The target is an alpha/beta fold hydrolase from Nesterenkonia.

Target sequence: MSHFVLIPGLWLQASSWDQVVPHLESAGHSADALTLPSAAGTTLQEWTDSVVKALDTAQQPVVLVGHSAGCGLAYAAADARPERVRRLVLIGGFPLPDGMPLLDEDLPAEALIELPEFSVFSEEDLAGLDDAALEQFRAESVPVPAAVFESTLSLRNPARLQIPTTAVCTEYSAAQLKKWTDEGLPPTTELPKLAELNYIDLPTGHWPQFSRPKDLAELLVRAAGD

Starting nanobody, numbered sequentially along the chain: QVKLEESGGGSVQTGGSLRLTCAASGRTLNILAMGWFRQAPGKEREFVSGIKWFTDGTGYADSVKGRFTISRDNAKNTVDLQMNSLKPEDTAIYYCAAKPYDGFLLIRSFVQYWGQGTQVTVSS

All structures and binding outcomes here are computed, not measured.

Does L29R+N30D+Y101S+D102P reduce the binder's affinity for the target?

Result: No, predicted affinity seems steady. In CDR3, S101 gives up the tyrosine's contact with target P187, while P102 keeps target L103 and adds M100. The CDR1 changes lie at the fringe of the interface. Binder K52 also loses its salt bridge to target E124, so gains and losses may cancel. The starting design remains the baseline.

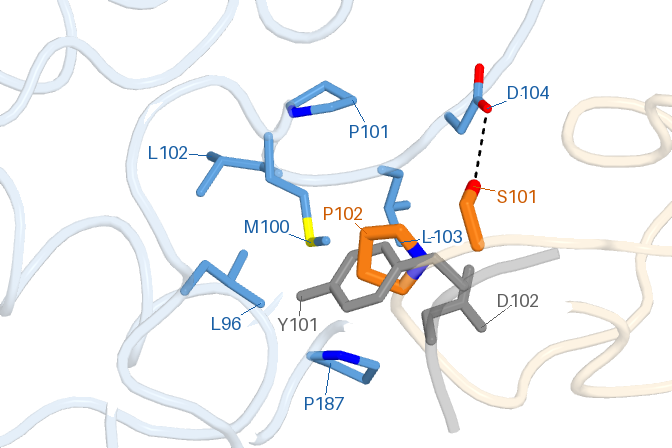
D102P and Y101S near target M100, L103 and P187, with the old binder overlaid on the new pose, old side chains gray, new ones orange and target residues blue. Here and below, any dashes link polar atoms that lie close in one sampled model; some don't hold up in repeat predictions, and the text doesn't count them.

True or false: relative to the baseline, would L29R+G103Y favor binding?

Result: False; it is predicted to disfavor binding. In the baseline, CDR1 L29 only grazes target E183 and L185, and CDR3 G103 grazes target D125. The mutant cannot be placed reliably, so contacts do not explain the decline. The pair is dropped.

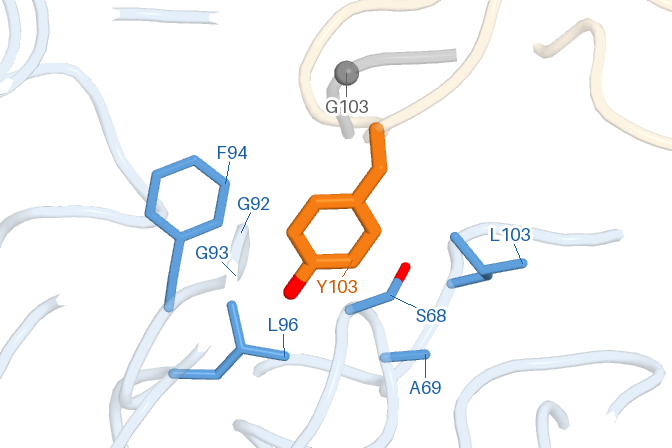
G103Y with target S68, A69, F94 and L103.

How does N30Y+L105I+F110H stack up against the baseline on binding?

Result: Far behind it in the prediction, with no dependable pose. Binder N30 is peripheral, but in CDR3, L105 rests on target V120, F121 and S122, and F110 nestles among target L10, W11, L103, E105 and I113. A more polar histidine or a differently branched isoleucine may fit these largely hydrophobic surfaces poorly. The baseline stands.

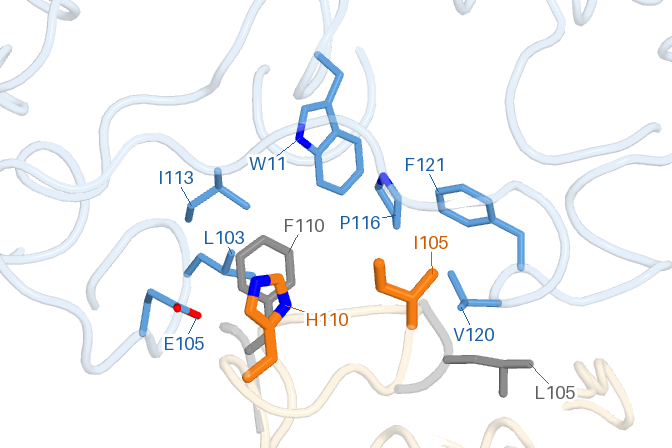
F110H and L105I with target W11, I113, V120 and F121.

After L105D+I107L, how well does this binder bind?

Result: Probably far less well, according to the model, so neither change is kept. The original CDR3 residues both touch target F121, with binder I107 also meeting target W11 and P116. The mutant's placement is uncertain. Burying aspartate's charge here is a plausible cost, though the leucine may contribute.

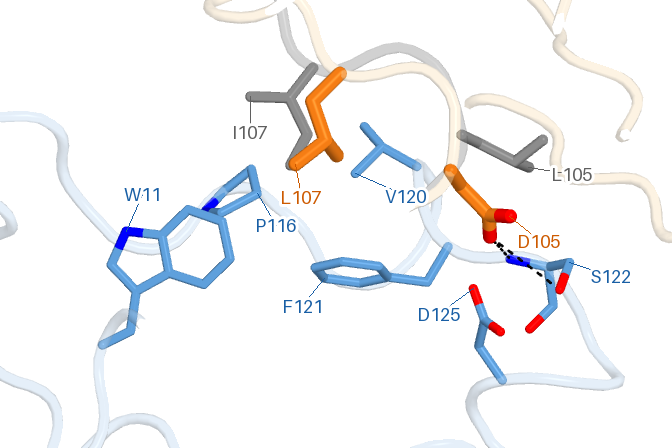
L105D and I107L with target W11, P116 and F121.

Does binding rise after L32F+G57N+F104Y+L105Y?

Result: No, predicted binding falls sharply, and no trustworthy pose emerges. Binder L32 and G57 make only glancing contact in the baseline, whereas F104 sits against target W11, F121 and H206, beside binder L105. Tyrosines at 104 and 105 might crowd that patch, but no change is isolated. The baseline holds.

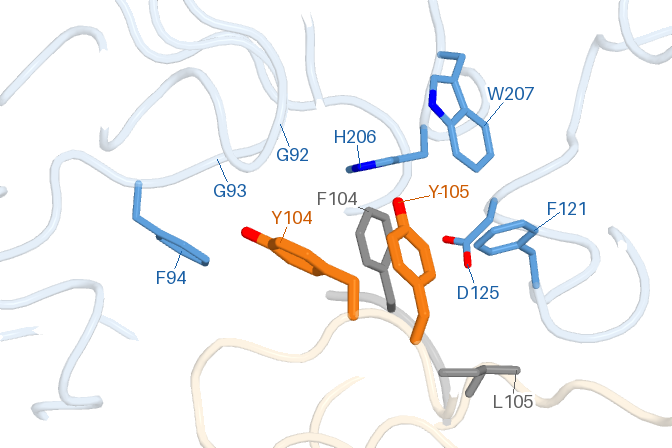
L105Y and F104Y with target F121, D125, H206 and W207.

Is F54Y+Y101P+F104P+S109A bad news for binding?

Result: Yes, predicted binding suffers. Binder Y54 keeps target W180 and L185, and binder P101 keeps target P187. However, P104 holds only target H206, losing W11 and F121, and A109 loosens its contact with target L107. Lost aromatic packing or a proline-constrained loop could be responsible. The mutant is set aside.

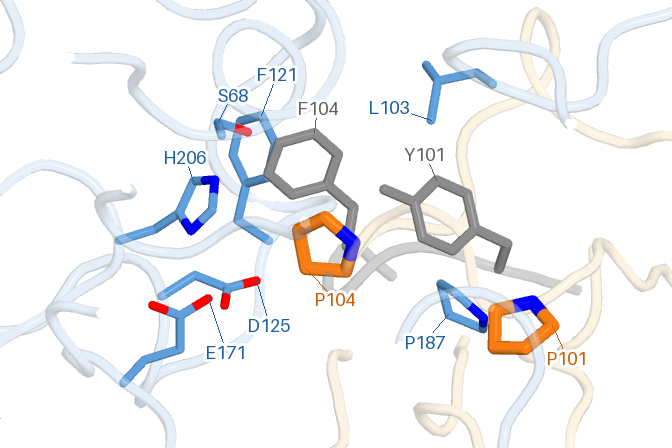
F104P and Y101P with target F121, P187 and H206.

Does F54Y+T58D+Y101F reduce affinity?

Result: Yes, modelled affinity seems to decrease. Binder F101 extends from target P187 to F94, W180 and L185, and Y54 keeps its partners. But CDR2 D58 loses the backbone hydrogen bond to target E123, and binder I107 leaves target P116 and F121. An aspartate beside this acidic stretch of the target may be repelled. Nothing carries forward.

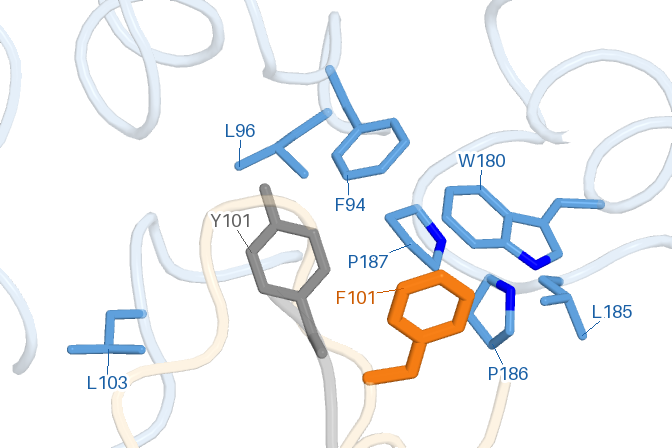
Y101F with target F94, W180, L185 and P187.

True or false: relative to the baseline, would D102P+G103Y favor binding?

Result: True, as predicted, and this becomes the baseline. Where glycine had no side chain, binder Y103 lies against target S68, A69, G93, F94 and L103 and hydrogen-bonds to the backbone of S68 and F94. Binder position 102 trades target L103 for F94. Tyrosine seems to fill a pocket that suits both a ring and a polar group. Since G103Y fares worse alongside L29R, its partners matter; proline may help shape the loop.

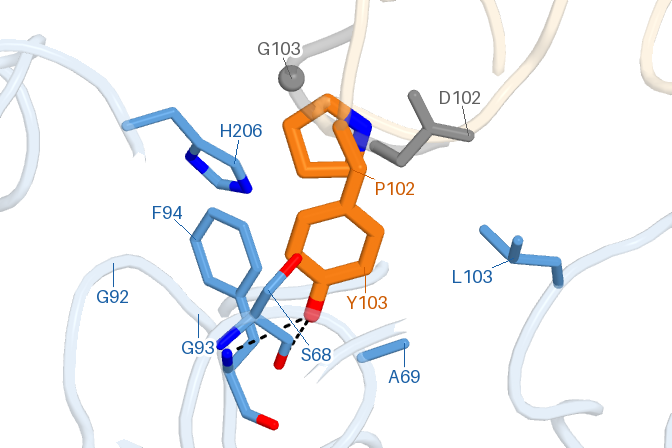
G103Y and D102P with target S68, A69, G93, F94 and L103.

How does N30D+F54Y+Q112N stack up against the baseline?

Result: Ahead of it in predicted binding, and all three changes carry forward. CDR2 Y54 keeps target W180 and adds Q176, a polar neighbor that may suit its hydroxyl. The shorter N112 in CDR3 retains a hydrogen bond to target D104 and now also packs against it. Binder D30 still just brushes target P186. No single change can take the credit.

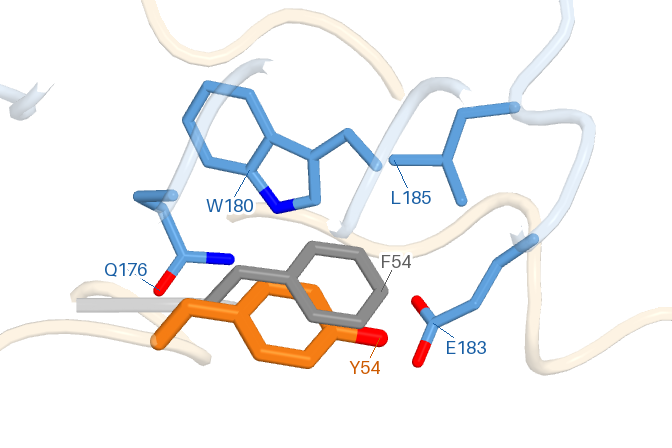
F54Y with target Q176, W180, E183 and L185.

After L29R+Y54K+P100I+F110D, how well does this binder bind?

Result: It is expected to bind far less well. Binder F110 contacts target L10, W11, L103, E105, I113 and F149, of which D110 keeps only L103. Putting a charge in this greasy pocket is a likely cost. Binder R29 also loosens from target E183 and L185, while I100 stays marginal. Despite a new salt bridge from K54 to target E183, the mutant is discarded.

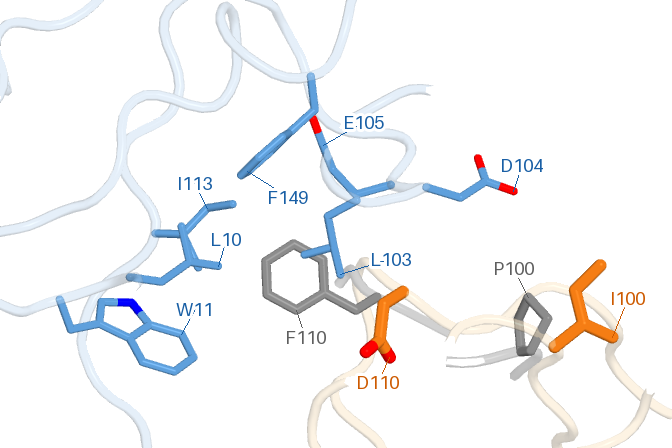
F110D and P100I with target L10, W11, L103, I113 and F149.

Does binding rise after L32F+Y101G+F104L+S109A?

Result: Yes, computed binding rises, making this the baseline. Binder L104 keeps target W11, F121, H206 and W207 and adds D125, suggesting that a ring is unnecessary here. CDR1 F32 keeps target L185 and swaps W180 for P187, perhaps covering for the contact lost with binder Y101. A109 gives up target L107 and a backbone hydrogen bond to D106, settling on I113 instead. The individual contributions are unresolved.

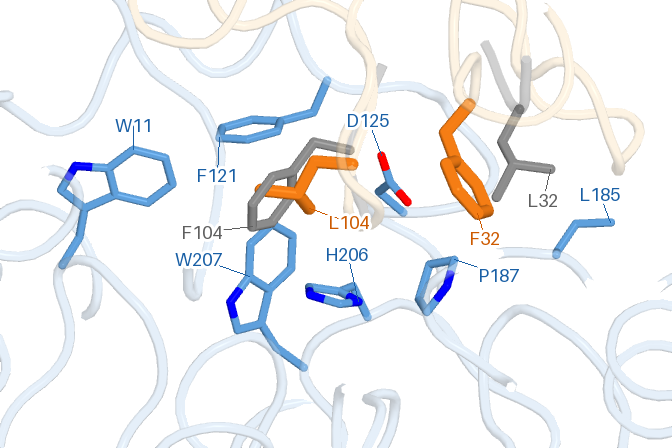
F104L and L32F with target W11, F121, D125, L185 and P187.

Is L29R+M34V+L105P+A109R bad news for binding?

Result: Yes, predicted binding suffers badly. Binder P105 keeps target F121 and shifts from S122 to V120, while its neighbor L104 loses target F121 and D125, possibly because proline distorts the loop. R109 exchanges target I113 for a salt bridge to E110, R29 hydrogen-bonds to the target backbone at E183 and G184, and V34 makes no lasting contact. The new polar links apparently cannot compensate, and the baseline stays.

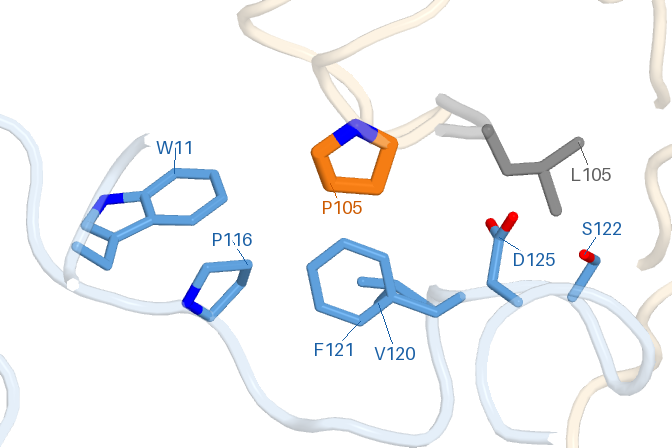
L105P with target V120, F121, S122 and D125.

Does P102V+N112D reduce affinity?

Result: Yes, predicted affinity seems to drop steeply. Binder V102 keeps target F94 but loses P187, and D112 puts a negative charge beside target D104. Charge repulsion and a less rigid CDR3 are both plausible causes. Neither change is kept.

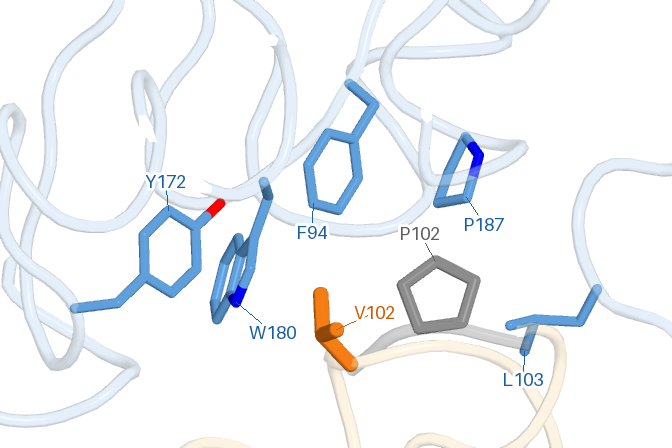
P102V with target F94, L103 and P187.

True or false: relative to the baseline, would D56H+G101W+P102I+I107F favor binding?

Result: False; it is predicted to strongly disfavor binding. Binder W101 spreads across target F94, W180 and L185 to P187, but I102 leaves target F94 and P187 for L103. Binder F107 keeps target P116 while losing W11 and F121, and H56 has no stable partner. The added bulk may pull CDR3 out of position. The baseline is unchanged.

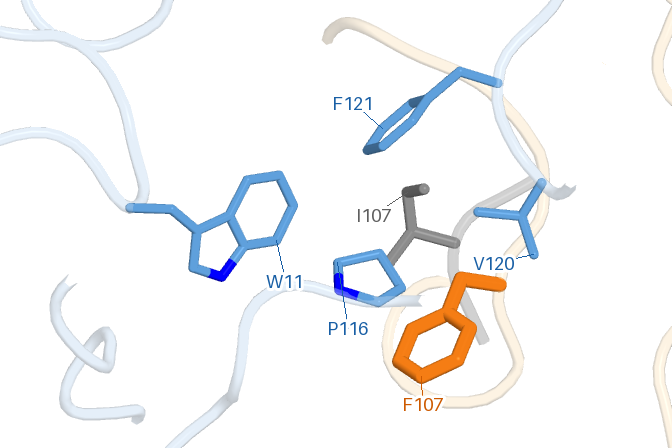
I107F with target W11, P116, V120 and F121.

How does F32Y+G101T stack up against the baseline?

Result: Behind it in modelled binding, so the pair is dropped. Binder Y32 keeps target P187 but loses L185, while T101 presses on target L103, which glycine only skims. The added hydroxyl at 32 may suit this nonpolar patch poorly, or threonine may restrict the loop.

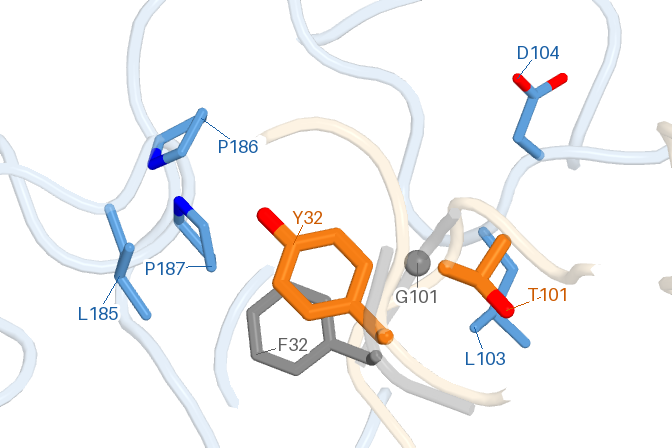
F32Y and G101T with target L103, L185 and P187.

After D30T+Y54R+G59D+P100I, how well does this binder bind?

Result: Probably far less well, by prediction. Binder T30, R54 and I100 keep their predecessors' contacts, and CDR2 D59 brushes target S119 through S122. Binder F47, L104 and L105 lose target V120, D125 and S122, respectively. Aspartate in place of glycine may disturb this region, though the contacts only partly explain so large a fall. The baseline stands.

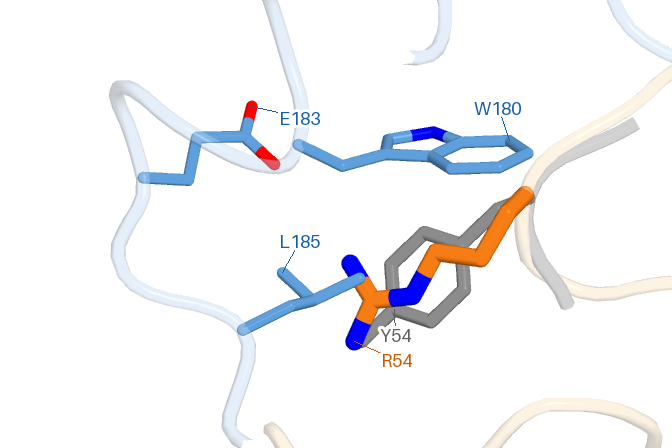
Y54R with target W180, E183 and L185.

Which design is best overall?

It carries N30D+L32F+F54Y+Y101G+D102P+G103Y+F104L+S109A+Q112N and is predicted to bind far better than the start, with a confidently modelled interface.

Final sequence: QVKLEESGGGSVQTGGSLRLTCAASGRTLDIFAMGWFRQAPGKEREFVSGIKWYTDGTGYADSVKGRFTISRDNAKNTVDLQMNSLKPEDTAIYYCAAKPGPYLLLIRAFVNYWGQGTQVTVSS

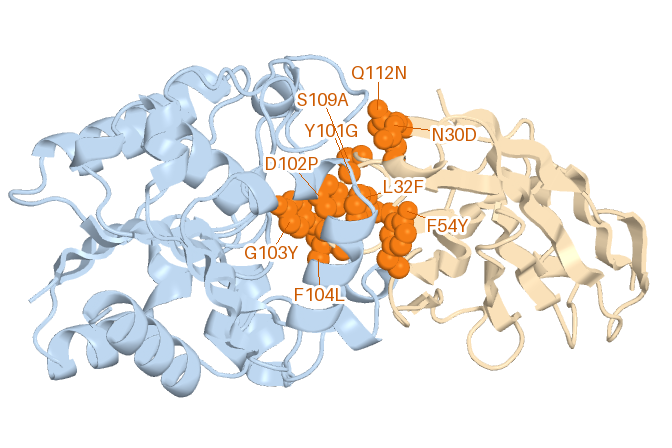
The whole final complex, with the target pale blue, the binder pale orange and side chains that differ from the start as orange spheres.

What does this target want from a binder?

The predictions favor a closely fitted, mostly hydrophobic CDR3. Binder Y103, paired with P102, supplies a ring and hydrogen bonds to the pocket at target S68 and F94. Aliphatic L104, L105 and I107 cover the surface around target W11 and F121, and aromatic F110 fills the patch by target L10, I113 and F149.

Around this core, the favored design places aromatic F32 and Y54 on the patch formed by target W180, L185 and P187, and framework F47 on target V120. CDR2 meets an acidic region: K52 forms salt bridges with target E124, D125 and E171, T55 hydrogen-bonds to target E124, and T58 pairs its backbone with that of target E123.

The predictions disfavor mutants with aspartate in the hydrophobic patches (binder 105 and 110) or near the target's acidic residues (binder 58 and 112), proline at 104 or 105, a bulky ring at 107, or a positive charge at 54. Each warning is inferred from combined changes. Across these mutants, new contacts at the edge do not appear to make up for lost packing in the CDR3 core.